# Nanobody substitutions against a Sinomonas atrocyanea lipoprotein

The target, a lipoprotein from Sinomonas atrocyanea: MLVPALLTAAALGLSGCSAQLSTKDSCAQYQSIEKNVSTLGGTPSSSQVSGVASQMGTLAQKASDDVKKDIAAIAEGLEGYANGDQSALSTSKVSGAVSHLHTVCSAG

The starting nanobody, numbered sequentially like the target: EVQLVESGGGLVQAGESLRLSCAASGSDLSVNSVGWYRQPPGKQREGVAAIDPDGSTKYAESVKGRFAISKANAKNTVYLQMNSLRPEDTAVYYCKVNVWFVDYWGQGTQVTVSS

Computed backbone of the complex, before any changes:
């Protein structure tokens, strides 16, 4: 029997000690997820896409400010796609996020 | 924007070779699956070759042993080496990348093989 812990944020947040990823590490995790998705066989199920969307959403929360919004945009598109909106990943918002992430993550 | 630009097409004689290039911008071909497709005159587009991020390749039966797909990750470019060309290889050749379940296509390059 596992009781979920309630996390209470301290009033004096130490954001400098938070687990925010560097841009380099944010890019590495983004690219790892992207690669894993591209190796999926066949047509992915709604639950597989939802799992990827959740993983991307978690990354967006931890990602550096340089890429956080782009990762979040892709996560939102993945969630829409998983919920039956096949156009959710074909928007200019998502394609722009993909292109911008490529630019930032290639600048090394 | 995600863009793909094919090059290297042309007119060749049967038995000759060509190498096609597909240069990508706005996406990373090292982490995405990439493929070559062709559309012969008056026919539907058909798959030719594909390469996965781990380097695994697949080929249409009609081109096995004659065509080779490869990539140069440092140049963000994928290649199709076409050897022992035949008139039936005449087609517009397209590259495609799938990024987050969306297919992006190049504009195509014409290959014409005369007998």
């Amino acid at each position: 029997m596992l009781v979920p812990a309630l996390l209470t944020a301290a009033a004096l947040g130490l954001s400098g000690c938070s687990a925010q990823l560097s841009t380099k590490d944010s890019c590495a995790q983004y690219q790892s997820i992207e690669k894993n998705v591209s190796t999926l066989g066949g047509t992915p199920s709604s639950s597989q896409v939802s799992g990827v969307a959740s993983q991307m959403g978690t990354l967006a929360q931890k990602a550096s400010d340089d890429v956080k919004k782009d990762i979040a945009a892709i996560a939102e598109g993945l969630e829409g796609y998983a919920n039956g909106d096949q156009s959710a990943l074909s928007t200019s918002k998502v394609s722009g996020a993909v292109s911008h992430l490529h630019t930032v993550c290639s600048a090394g | 924007e995600v863009q793909l630009v094919e090059s290297g097409g042309g007119l060749v004689q049967a038995g000759e070779s060509l190498r096609l290039s597909c240069a990508a911008s706005g996406s990373d071909l090292s982490v995405n699956s990439v493929g070559w497709y062709r559309q012969p005159p008056g026919k539907q587009r058909e798959g030719v070759a594909a390469i996965d991020p781990d380097g695994s390749t697949k080929y249409a039966e009609s081109v096995k042993g004659r065509f080779a797909i490869s990539k140069a990750n440092a140049k963000n470019t994928v290649y199709l080496q076409m050897n022992s060309l035949r008139p039936e290889d005449t087609a517009v050749y397209y590259c495609k990348v799938n990024v987050w379940f969306v297919d992006y296509w190049g504009q195509g390059t014409q290959v014409t093989v005369s007998s």

All structures and binding outcomes here are predictions, not measurements.

## V31P+N32S

The predicted binding verdict on V31P+N32S is that it worsens the starting design, the initial incumbent. In CDR1, V31 rests against target E34 and K35 and makes a backbone hydrogen bond to S38, while N32 hydrogen-bonds to E34. Proline keeps only the E34 contact, and the shorter serine hardly reaches that residue. Either loss could be responsible.

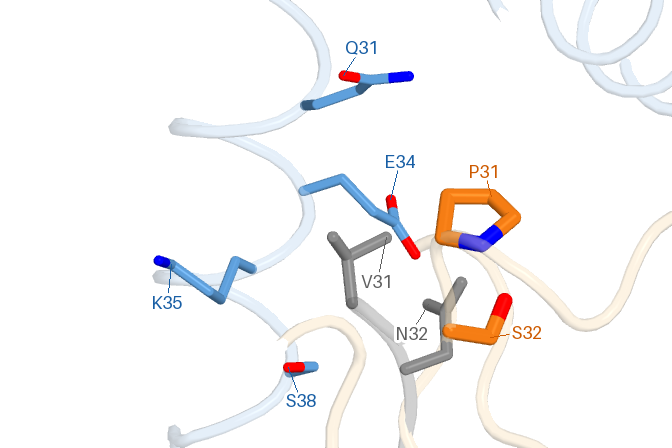
V31P+N32S beside target Q31, E34, K35 and S38, with old side chains gray, new ones orange and target residues blue. Each close-up shows one of several predicted models, with close polar atoms joined by dashes; only those that persist from model to model count as bonds in the text.

## G26D+P53L+F101W

After G26D+P53L+F101W, the binder is predicted to hold the target far more loosely than the incumbent does, with no reliable pose. G26 in CDR1 only skims the target, and P53 in CDR2 leans on target K35 and T39. F101 in CDR3 nestles among target V37, L40, P44, V49, L78, Y81 and L89. Tryptophan may overfill that hydrophobic pocket, but this candidate cannot isolate its effect.

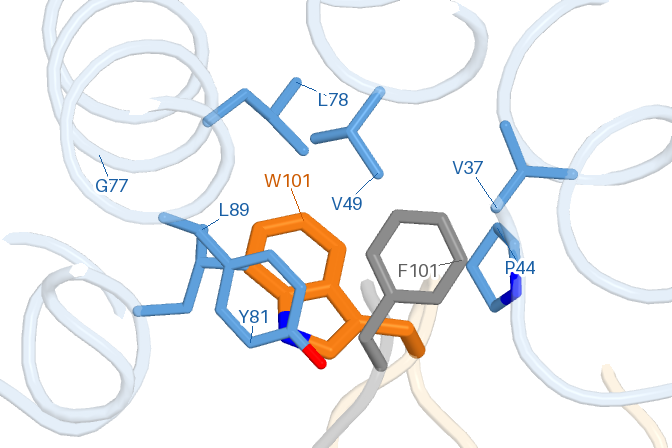
F101W, overlaid on the earlier pose, among target V37, P44, V49, L78, Y81 and L89.

## V31K

Computed affinity after V31K is sharply reduced, and the binder has no dependable placement. The compact valine lies across target E34 and K35. Lysine could in principle pair with the glutamate, but it probably fits this patch poorly and brings a like charge close to K35.

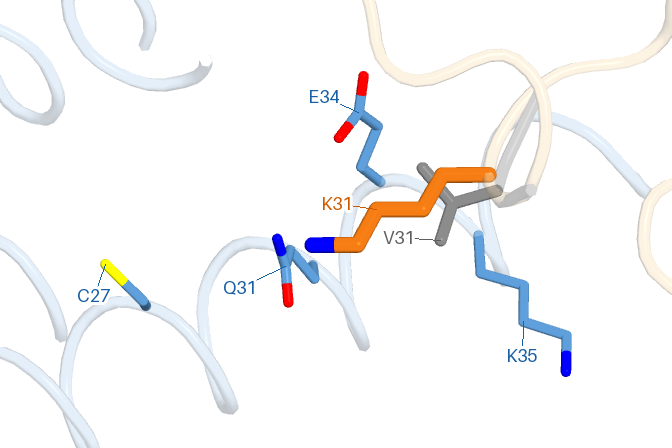
V31K, overlaid on the earlier pose, near target Q31, E34 and K35.

## S27R+N32D

Predicted affinity for the S27R+N32D candidate goes down steeply, and its pose is uncertain. S27 in CDR1 bonds to target H102 through its backbone, so a long arginine offers no obvious gain. Aspartate replaces the amide that bonds to target E34 with a negative charge. Repulsion is plausible, though the arginine may also contribute.

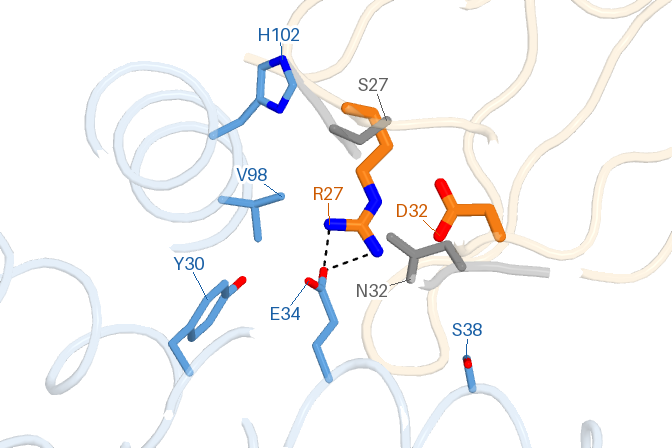
S27R+N32D near target Y30, E34, S38, V98 and H102.

## S33Y+Y104L

The modelled binding verdict on S33Y+Y104L is much worse, with no trustworthy pose. S33 in CDR1 hydrogen-bonds to the backbone of target S38, a close approach that may leave no room for a ring. Y104 in CDR3 only brushes target S95, but leucine could alter how the loop sits. Their effects cannot be separated here.

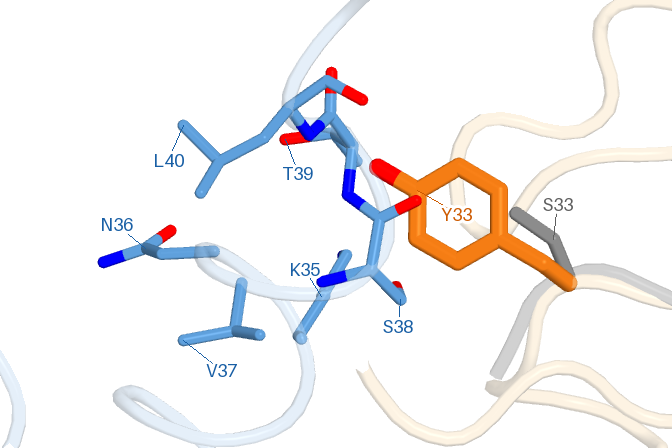
S33Y, overlaid on the earlier pose, beside target K35, V37, S38 and T39.

## N32S+P53I

After N32S+P53I, the binder is expected to grip more loosely than the incumbent. Isoleucine keeps proline's contacts with target K35 and T39, and binder V2 gains one with target V98. Serine, however, loses lasting contact with the target. Both candidates carrying N32S fall back, which suggests, without proving, that serine is too short to cover target E34.

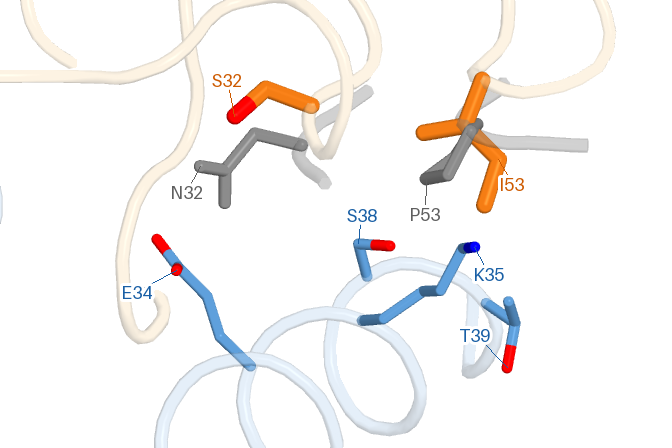
N32S+P53I beside target E34, K35, S38 and T39.

## V102P

Predicted affinity after V102P is greatly reduced, leaving no credible pose. V102 sits against L89 in a target loop and directly follows the binder's W100 and F101, which make extensive hydrophobic contacts. Proline restricts the backbone and removes its amide hydrogen, so it may distort the part of CDR3 that presents those rings.

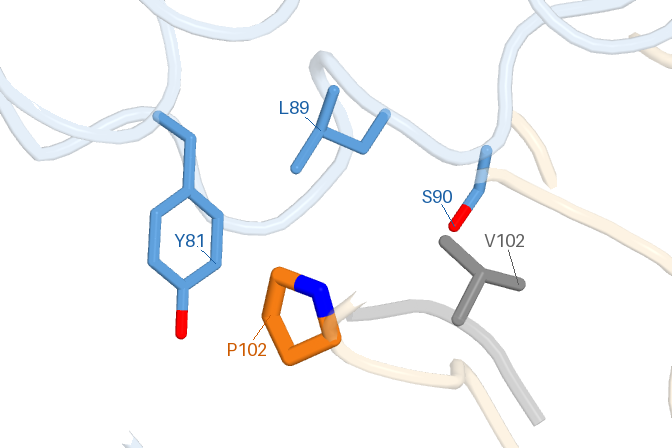
V102P near target Y81, L89 and S90.

## D54N+V102T

Predicted affinity for the D54N+V102T candidate goes up, making it the incumbent. Threonine keeps valine's branched shape but adds a hydroxyl, which hydrogen-bonds to the backbone of target L89, and it also contacts S90. In CDR2, the now neutral position 54 moves from no lasting contact to grazing target K35 and T39.

Elsewhere, binder V2 meets target V98, N32 bonds to target S38, and P53 settles against S38. The threonine bond is an attractive explanation, but neither substitution is tested alone.

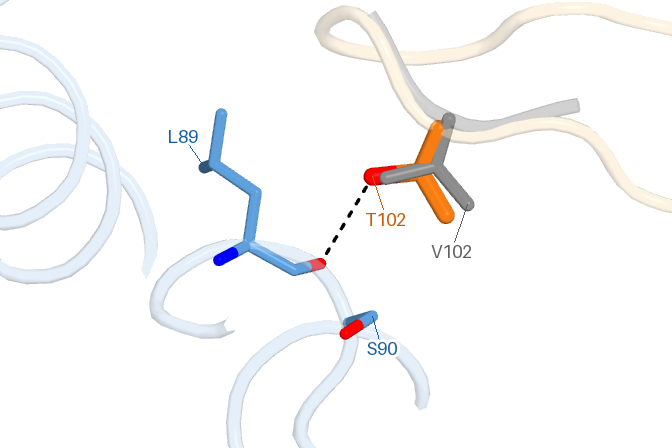
V102T beside target L89 and S90.

## D28T+N32L+D52N

The computed binding verdict on D28T+N32L+D52N is improved, and all three substitutions carry forward. In CDR1, D28 barely reaches target Q31 and H102, whereas threonine hydrogen-bonds to H102. Leucine gives up N32's bonds to target E34 and S38 but still lies against E34, so those bonds appear dispensable. Position 52 in CDR2 stays clear of the target.

Binder S27 makes its backbone bond to target H102, and S33 bonds more extensively to target S38 as V31 and P53 let go of it. No single substitution can take the credit.

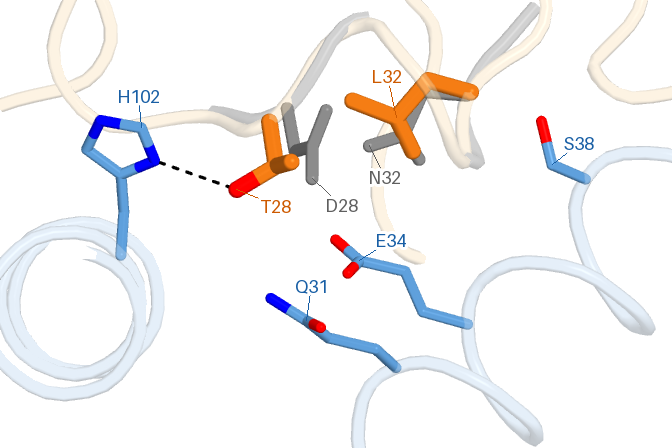
D28T+N32L near target Q31, E34, S38 and H102.

## L32R+P53L+T102L

After L32R+P53L+T102L, the binder is predicted to hold on far more weakly than the incumbent, and no convincing pose emerges. Arginine puts a long, charged chain where leucine covers target E34. P53L removes a rigid ring beside target K35 and T39, and T102L removes the hydroxyl that bonds to target L89. Any of these could be costly.

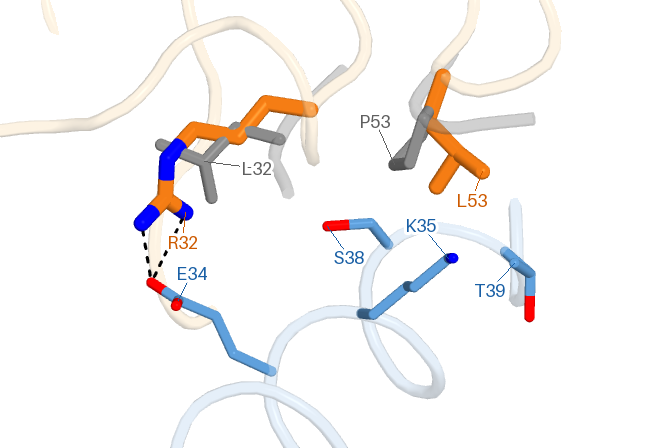
L32R+P53L beside target E34, K35, S38 and T39.

## S33D

Modelled affinity after S33D is reduced. The incumbent's serine bonds to both the backbone and side chain of target S38, while aspartate scarcely touches it. Binder V31 and P53 regain their S38 contacts, evidently without compensating. A small, neutral hydrogen-bond donor seems to suit this spot better than a carboxylate.

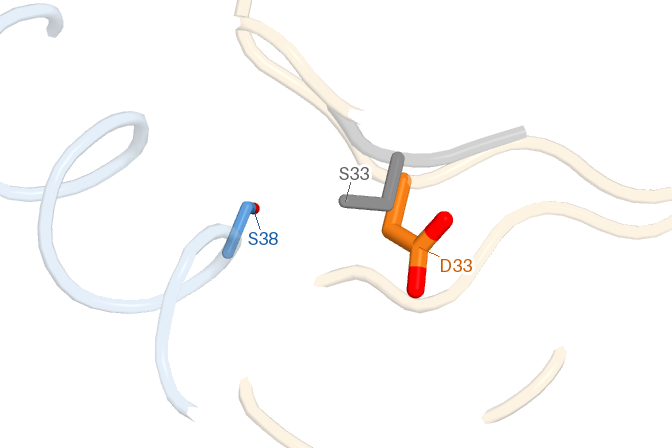
S33D beside target S38.

## G26L+S27Y+V31Y

Predicted affinity for the G26L+S27Y+V31Y candidate goes down. The larger CDR1 side chains do find partners: L26 meets target S99, Y27 covers target V98, S99 and H102, and Y31 lies on target Q31 and K35, with a backbone bond to S38.

However, position 31 leaves target E34, position 27 loses its bond to H102, and binder T28 now bonds to H102 through its backbone instead of its side chain. Framework residues E1 and V2 also lose their hold on target S99 and V98. The added bulk seems to displace useful contacts.

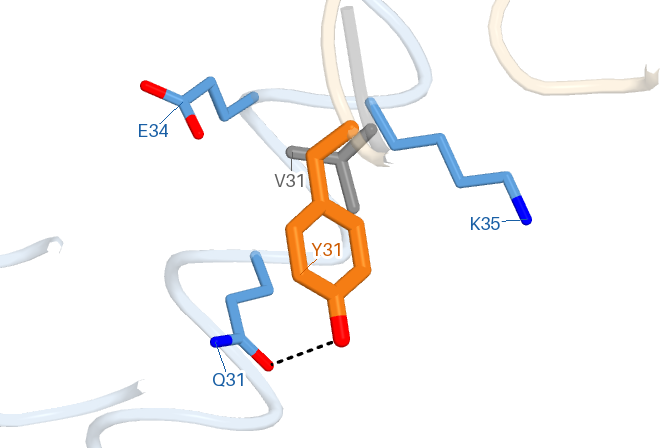
V31Y near target Q31, E34 and K35.

## N54M

The predicted binding verdict on N54M is worse. Methionine, like asparagine, only grazes target K35 and T39, so its hydrophobic length buys little. Further away, binder S27 and T28 trade their bonds to target H102 for a T28 backbone bond, and contacts around target S38 rearrange. The cost may be indirect, since the local contacts do not explain it.

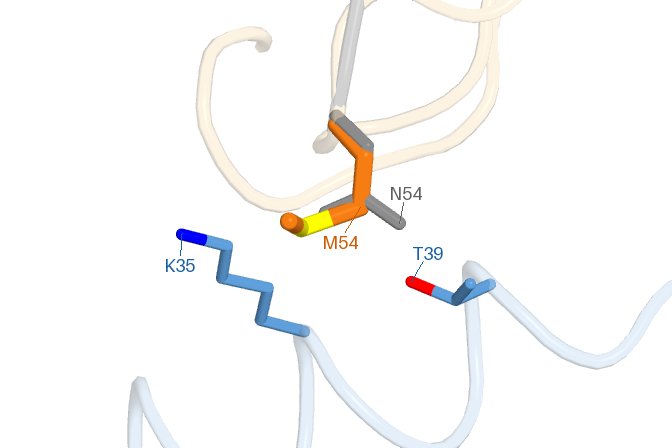
N54M near target K35 and T39.

## S56K

After S56K, the binder is predicted to hold the target more tightly than the incumbent does, and this candidate replaces it. Neither serine nor lysine at this CDR2 position makes lasting contact with the target. Binder V31 and P53 re-engage target S38, while S33 keeps only its bond to that residue's backbone. These shifts do not clearly explain the gain, which might reflect overall charge or loop conformation.

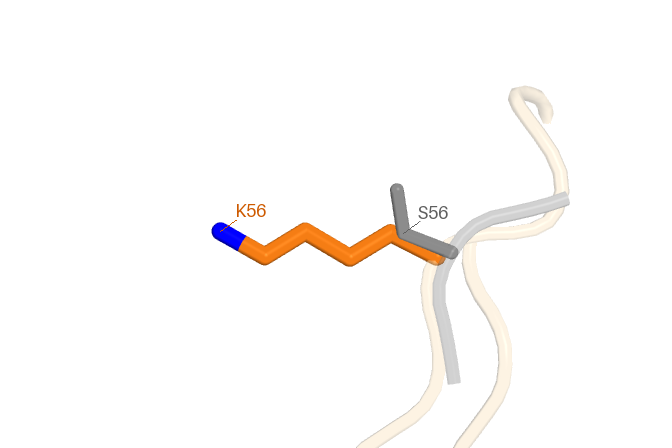
S56K, with no target residue close enough to be drawn.

## T28W

Computed affinity after T28W is strongly reduced, and the pose becomes unreliable. Threonine's hydroxyl bonds to target H102. Tryptophan removes that hydroxyl and probably crowds CDR1 against the helical surface of the target.

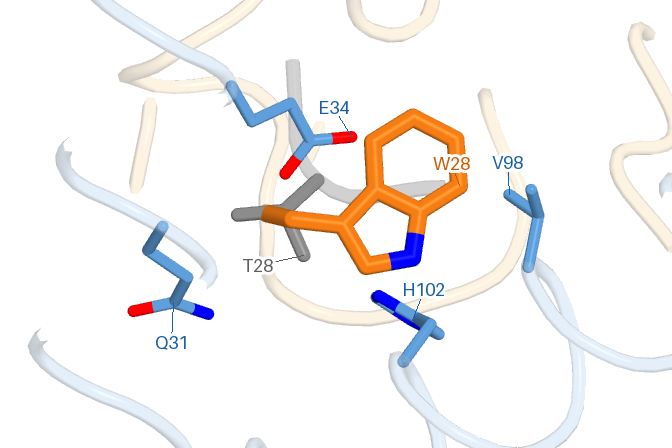
T28W, overlaid on the earlier pose, near target Q31, E34, V98 and H102.

## Y104L

Predicted affinity for the Y104L candidate goes down sharply. In the incumbent, tyrosine rests on target S95. Leucine contacts target S90 instead, and the whole binder shifts. Binder E1, V2 and S27 lose their contacts with target S99, V98 and H102, while E1 moves to target S92 and T28 and V31 move to target S99.

The aromatic ring probably helps orient the binder. This substitution might also account for the earlier S33Y+Y104L result, leaving the effect of S33Y unknown.

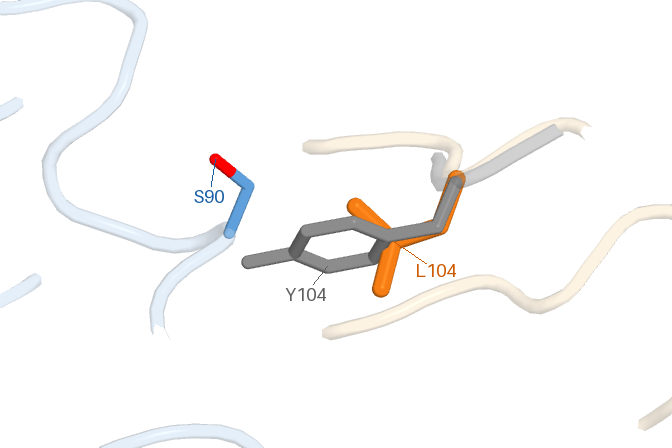
Y104L near target S90, with the old binder overlaid on the new pose.

## The resulting design

The best design overall carries D28T+N32L+D52N+D54N+S56K+V102T. It is predicted to bind far better than the starting nanobody, and its interface is modelled with confidence.

Its sequence: EVQLVESGGGLVQAGESLRLSCAASGSTLSVLSVGWYRQPPGKQREGVAAINPNGKTKYAESVKGRFAISKANAKNTVYLQMNSLRPEDTAVYYCKVNVWFTDYWGQGTQVTVSS

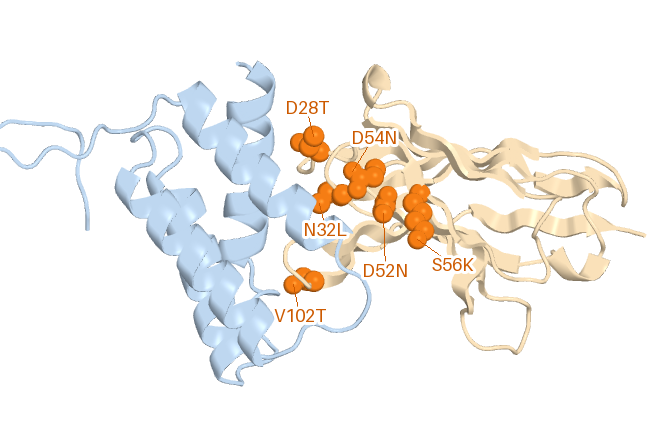
The whole final complex, with the target pale blue, the binder pale orange and side chains that differ from the start as orange spheres.

## What the predictions favor

The predictions favor an aromatic CDR3 core. Binder W100 hydrogen-bonds to target Y30 and sits among I33, E34, V37, V52, M56, I74 and L78, while binder F101 occupies the pocket lined by target V37, P44, V49, L78, Y81 and L89. Their importance is inferred from contacts, since W100 is never varied and F101 never alone. Alongside them, the binder benefits from tyrosine at 104 against target S95, and keeps V99 against target V98.

Around this core, the favored binder has small hydroxyl side chains: T28 for target H102, S33 for target S38 and T102 for the backbone of target L89. Modest nonpolar residues, V31, L32 and P53, cover the target helix from E34 to S38. The retained substitutions also remove aspartates and add a lysine, though a benefit from charge remains a hypothesis.

The clearest substitutions to avoid, each lowering predicted affinity alone, are T28W, V31K, S33D, N54M, V102P and Y104L. Serine or a charged residue at binder position 32 and a larger residue at 53 are also suspect, but only from combined changes.